# Substitutions in a nanobody against a pyrroloquinoline quinone biosynthesis protein

The target is a bacterial pyrroloquinoline quinone biosynthesis protein, or possibly one domain of it.

Target sequence: MKRNSDFMLRDIAGEVVLVPTGQATQQFNGLITLNEVAAFIWKNLDEAGTREQLVKMILDEFEVDQKTAEADVDGFINALKEHDMIVE

Starting nanobody, numbered sequentially along the chain: QVQLVESGGGLVQAGGSLTLSCVASGRIDSKFNLGWFRQAPGKEREFVAAISVSDGSTNYADSVKGRFTISRDDAKNTVYLQMNSLKPEETAVYYCAAFVTLIISGSPVNTYYWGQGTQVTVSS

All structures and binding effects here are model predictions, and experiments might show something different.

1. Adding K31E to the binder should make binding tighter. In CDR1, K31 forms a salt bridge with the target's E82, and the substitution leaves two negative charges close together instead. The binder's V109 also loses its contact with target F76. These changes don't explain the gain, though they suggest the salt bridge is dispensable. K31E is carried forward.

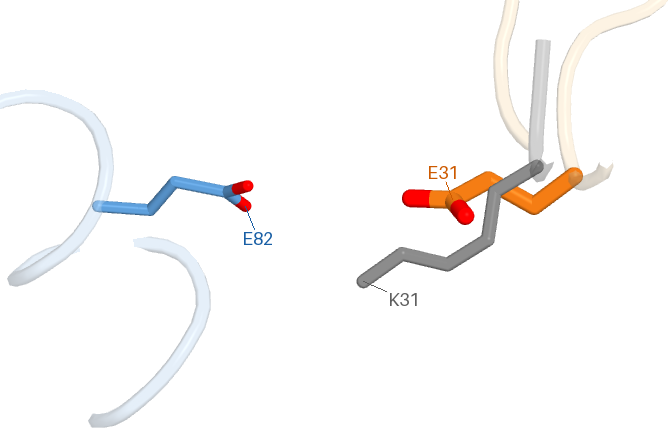
K31E beside target E82, with the old side chain in gray, the new one in orange and the target in blue. Throughout, dashed lines are the polar contacts of just the one model drawn; a bond that most other predictions lack is treated as absent in the text.

2. Following I104N and T111E, the target is predicted to be bound far less well than by the best design so far. Both positions lie in CDR3, where I104 rests against the target's V37, D72 and F76, and T111 against its F28 and I32. The mutant has no reliable placement on the target. An amide and a charge probably suit these largely greasy patches poorly, but their effects can't be separated here.

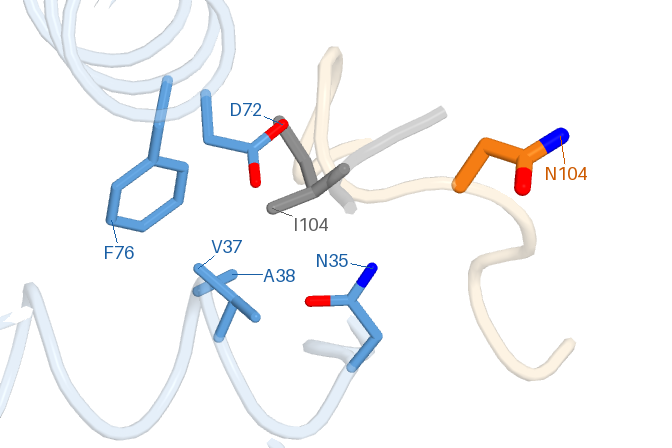
I104N with target N35, V37, D72 and F76.

3. Swapped into the best design so far, I104V and S105Y severely impair predicted binding. The binder's S105 touches target V37 and hydrogen-bonds to D72 through both backbone and side chain. Tyrosine may be too large for that arrangement, while valine at 104 offers one carbon less to the neighboring patch. The model can't settle on a binding mode, and either change could be responsible.

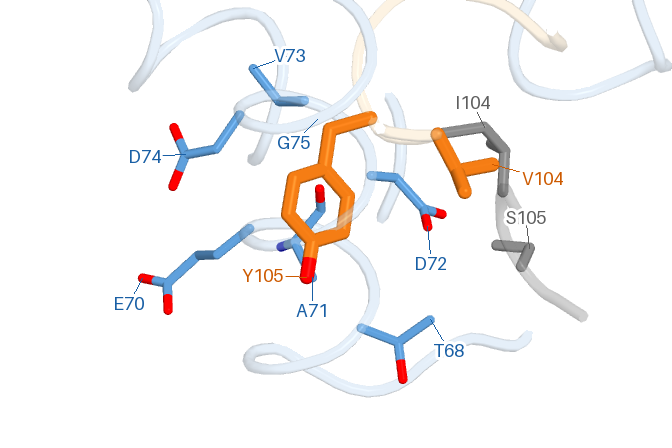
I104V and S105Y laid onto the earlier design's pose, near target T68, A71, D72 and G75.

4. Under Y112I and Y113K, predicted affinity goes down sharply. In CDR3, Y112 pairs backbone to backbone with the target's strand residue L31 and lies against L31 and T33, while Y113 covers the target loop F28, N29 and G30. The mutant can't be positioned with any certainty. Removing two adjacent aromatic rings plausibly costs too much contact surface.

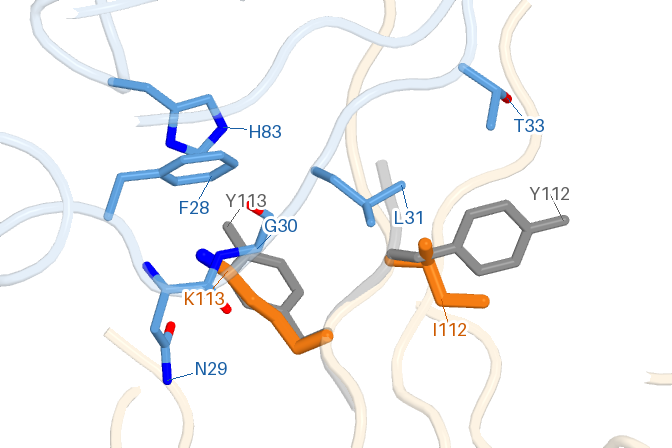
Y112I and Y113K laid onto the earlier design's pose, with target F28 to L31, T33 and H83.

5. The binder with L102I and Y113W is a stronger predicted hit than the best design so far. In CDR3, residue 102 only grazes target G75, F76 and A79, before and after. W113 keeps the tyrosine's contacts with target F28, N29 and G30, reaches H83 as well, and adds a hydrogen bond to N29, although the binder's Q1 loses contact with target Q27. The larger indole looks like a good fit, but this mutant alone can't assign the credit. Both substitutions join K31E.

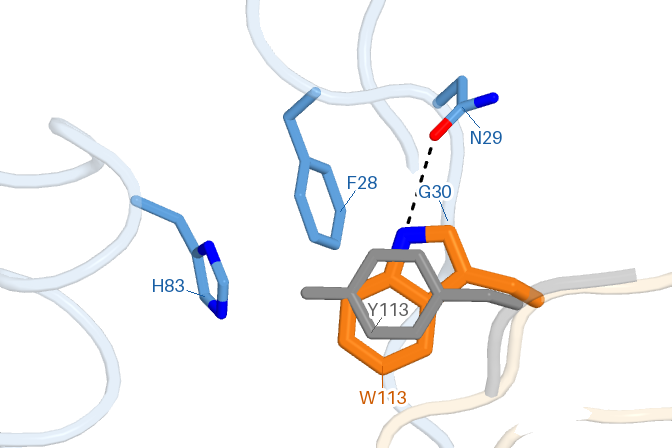
Y113W with target F28, N29, G30 and H83.

6. Where S107Q and W113Y are made, the binder's predicted affinity drops steeply. In CDR3, S107 sits against target N35 and forms a backbone hydrogen bond to it. Glutamine might crowd that spot, while the return to tyrosine gives up the indole that spans target F28 to H83. No dependable complex emerges, so the cost of each is unclear.

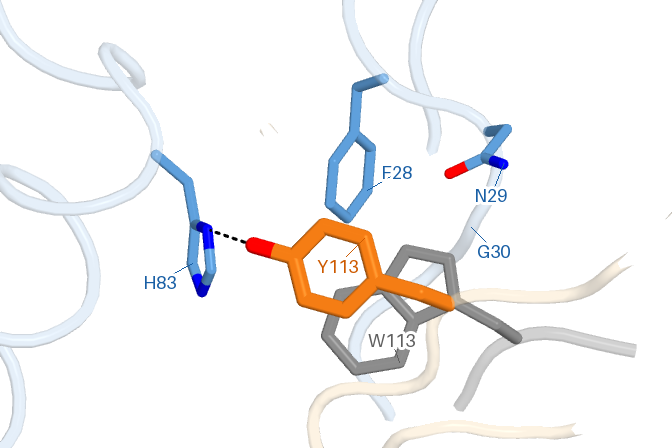
W113Y with target F28, N29, G30 and H83.

7. Adding W113Y alone should make binding much weaker. Where tryptophan touches four target residues and hydrogen-bonds to N29, the tyrosine now makes no consistent contact. Because the binder keeps I102, this mutant isolates position 113 and shows that the best design so far depends on its tryptophan. It also means the previous loss need not involve S107Q.

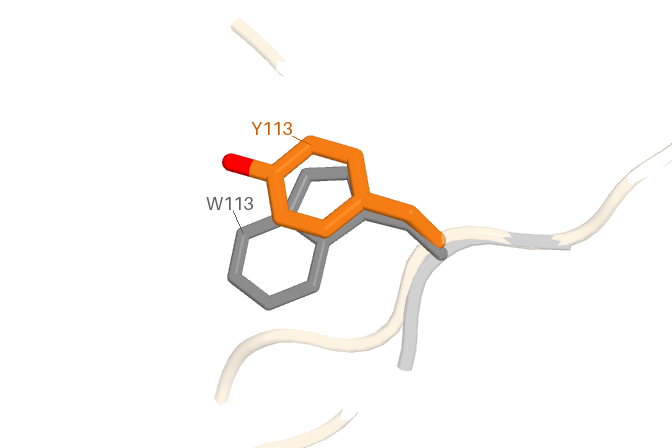
W113Y with the old binder laid onto the new pose, and no target residue close enough to draw.

8. Following I104V and T111A, the target is expected to be bound much more weakly. Both substitutions trim a side chain, one facing target V37, D72 and F76 and the other facing F28 and I32. The binder's placement becomes uncertain. Underfilled contacts are a reasonable guess, though neither substitution can be singled out.

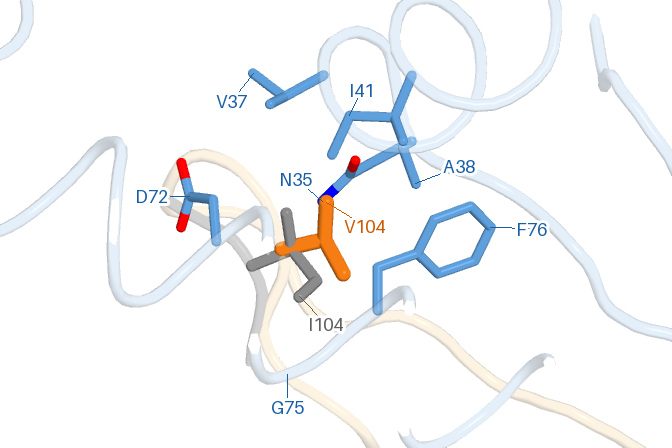
I104V laid onto the earlier design's pose, with target N35, V37, D72 and F76.

9. Swapped into the best design so far, Y112N greatly impairs predicted binding, and the model finds no convincing docked arrangement. Asparagine could in principle make the same backbone hydrogen bond with target L31. The loss therefore suggests that the tyrosine side chain matters too, perhaps by lying against L31 or by steadying CDR3.

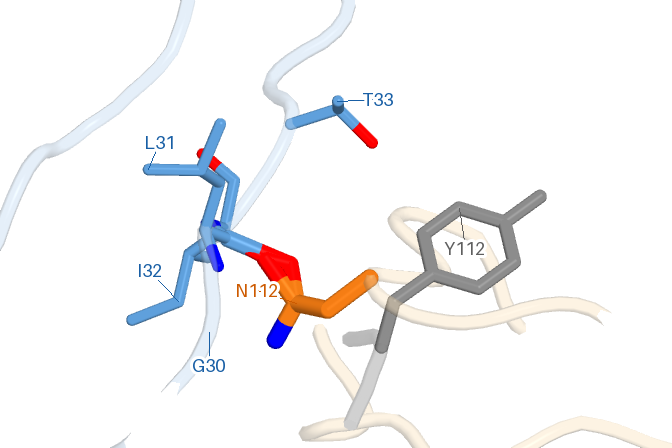
Y112N with target G30, L31, I32 and T33.

10. Under N110G, computed affinity goes down a long way. In CDR3, N110 makes a backbone-to-backbone hydrogen bond with the target's strand residue T33, and the mutant has no well-defined position on the target. Glycine can form such bonds too, so the asparagine may contribute indirectly, by holding the loop in shape.

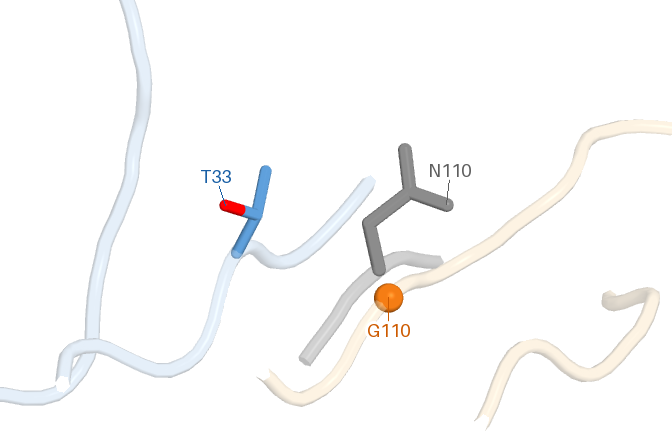
N110G beside target T33.

11. The binder with T111L is a far weaker predicted hit. Threonine touches both target F28 and I32, whereas leucine keeps only I32. The binder's Q1, in the framework, also loses its hydrogen bonds to target Q26 and N29, and the binder's D29 ends up near the like-charged target E82. The larger side chain seems to shift the binder, so a greasy patch doesn't necessarily reward a greasier residue.

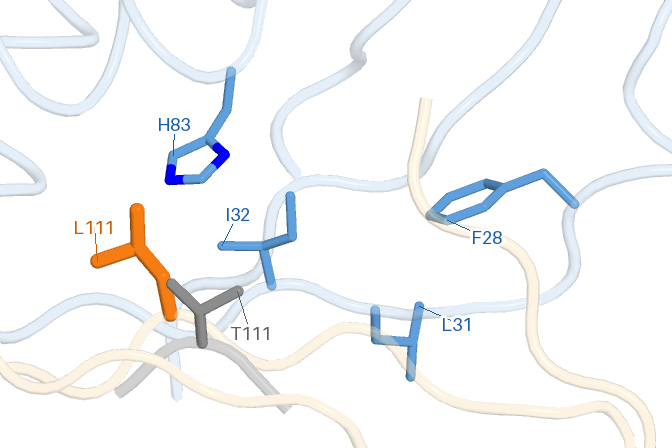
T111L with target F28, L31, I32 and H83.

12. Where T111I and W113Y are made, predicted affinity falls heavily. I111 touches target I32 and H83 but loses F28. Y113 touches F28 and hydrogen-bonds to H83, but gives up N29 and G30, and the binder's Q1 again loses its bonds to Q26 and N29. New contacts do appear, from binder V109 to target F76, N110 to T33 and W114 to the N29 backbone, yet they evidently don't compensate. Since W113Y is costly by itself, the effect of T111I remains open.

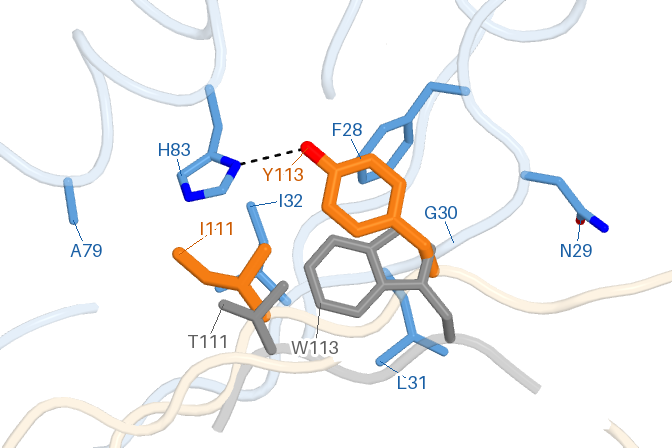
T111I and W113Y with target F28, N29, G30, I32 and H83.

13. Adding N110Y should make binding far weaker. The backbone hydrogen bond with target T33 survives, so the contacts don't explain the loss. With both glycine and tyrosine faring badly, asparagine may offer a size or conformational preference that this part of CDR3 needs.

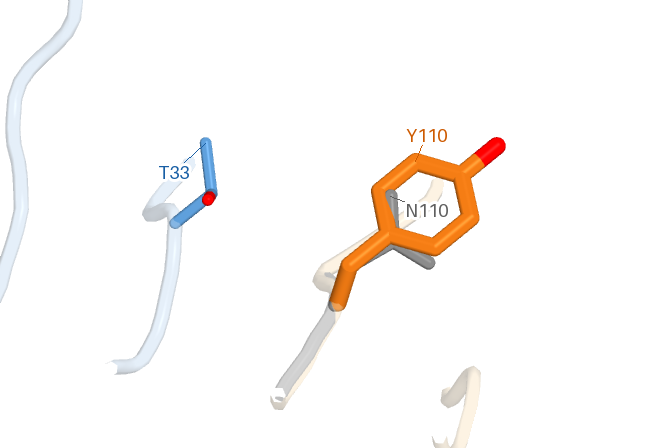
N110Y beside target T33.

14. Following V109N, the target is predicted to be bound much less tightly. In CDR3, V109 rests against target N35, and in the starting design it also touches L34 and F76. With asparagine, the model can't place the binder reliably. A compact nonpolar side chain probably suits this partly hydrophobic spot better than an amide that needs hydrogen-bond partners.

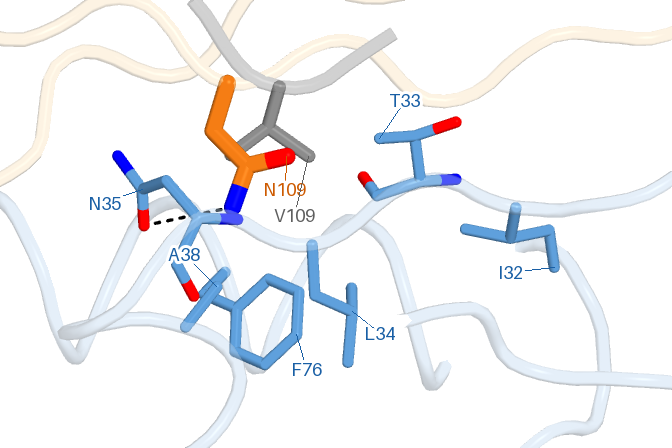
V109N with target L34, N35, A38 and F76.

15. Swapped into the best design so far, W113V badly impairs predicted binding and leaves the complex unresolved. Valine is hydrophobic, but it is probably too short to span target F28, N29, G30 and H83, and its side chain can't hydrogen-bond. Together with the tyrosine result, this points to a need for tryptophan's particular size and shape.

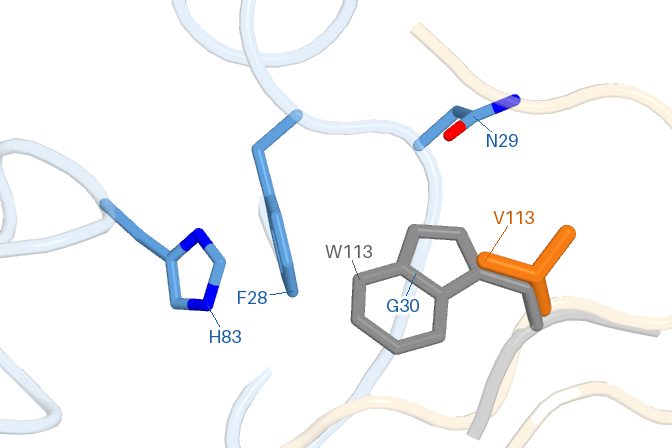
W113V laid onto the earlier design's pose, with target F28, N29, G30 and H83.

16. Under I104N alone, predicted affinity goes down sharply, and no trustworthy binding mode remains. This substitution is thus enough for a large loss without the T111E that accompanied it in mutant 2. Isoleucine offers a nonpolar surface to target V37 and F76, where an amide would likely shed water without gaining good partners.

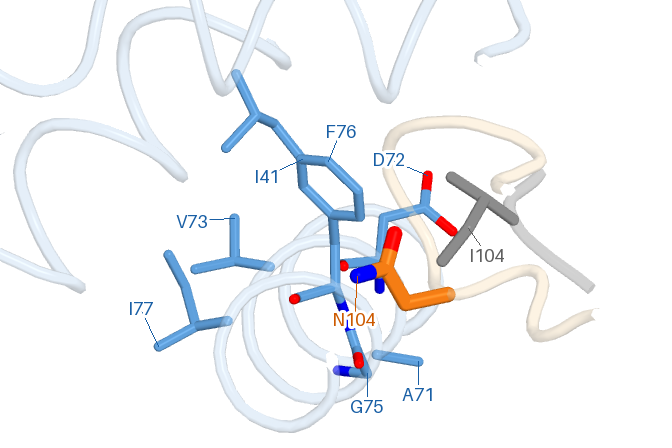
I104N laid onto the earlier design's pose, near target A71, D72, G75 and F76.

17. The binder with Y112F is a much weaker predicted hit, with no secure placement on the target. Phenylalanine keeps the ring and removes only the hydroxyl. Tyrosine's contacts with target L31 involve its backbone and close packing, so they don't account for the loss. The hydroxyl may help organize the binder itself, but that is a guess.

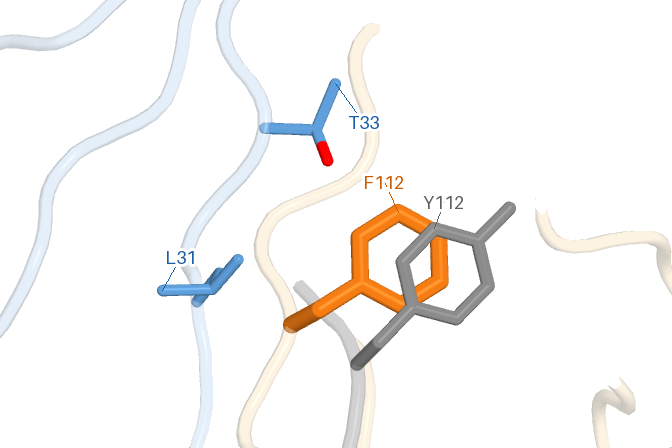
Y112F with target L31 and T33.

The best design overall is mutant 5, which carries K31E, L102I and Y113W. It is predicted to bind far better than the starting nanobody, and its interface is modelled with confidence.

Final sequence: QVQLVESGGGLVQAGGSLTLSCVASGRIDSEFNLGWFRQAPGKEREFVAAISVSDGSTNYADSVKGRFTISRDDAKNTVYLQMNSLKPEETAVYYCAAFVTIIISGSPVNTYWWGQGTQVTVSS

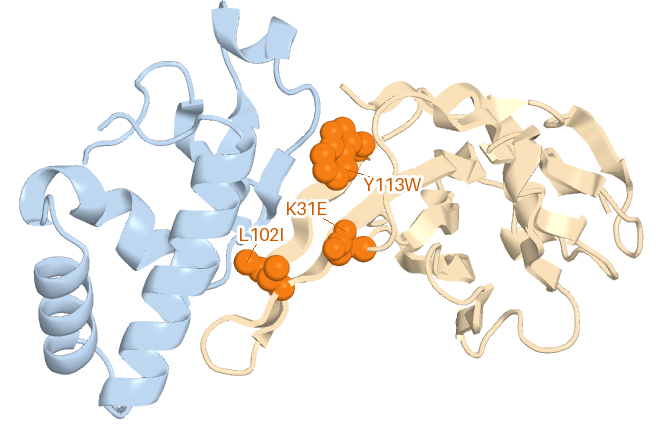
The final complex, with the target in pale blue, the binder in pale orange and the side chains that differ from the start as orange spheres.

For this target, the predictions favor an interface carried by CDR3. At one end, the binder's I104 supplies a hydrophobic side chain for target V37 and F76, while S105 hydrogen-bonds to D72 and S107 to N35. Changes to the two serines appear only in paired substitutions, so their tolerance is unknown. Next come a compact nonpolar V109 against target N35, and N110 and Y112 pairing backbones with target T33 and L31. Between those two, the small T111 fits against target F28 and I32.

At the other end, the predictions favor tryptophan at binder position 113, covering target F28, N29, G30 and H83, with the binder's Q1 and V2 adding hydrogen bonds nearby. In CDR1, they prefer glutamate to lysine at 31, for reasons the contacts don't reveal. They argue against asparagine at 104 or 109, leucine at 111, and smaller side chains at 113. They also disfavor replacing N110 or Y112, where even the loss of a single hydroxyl is costly.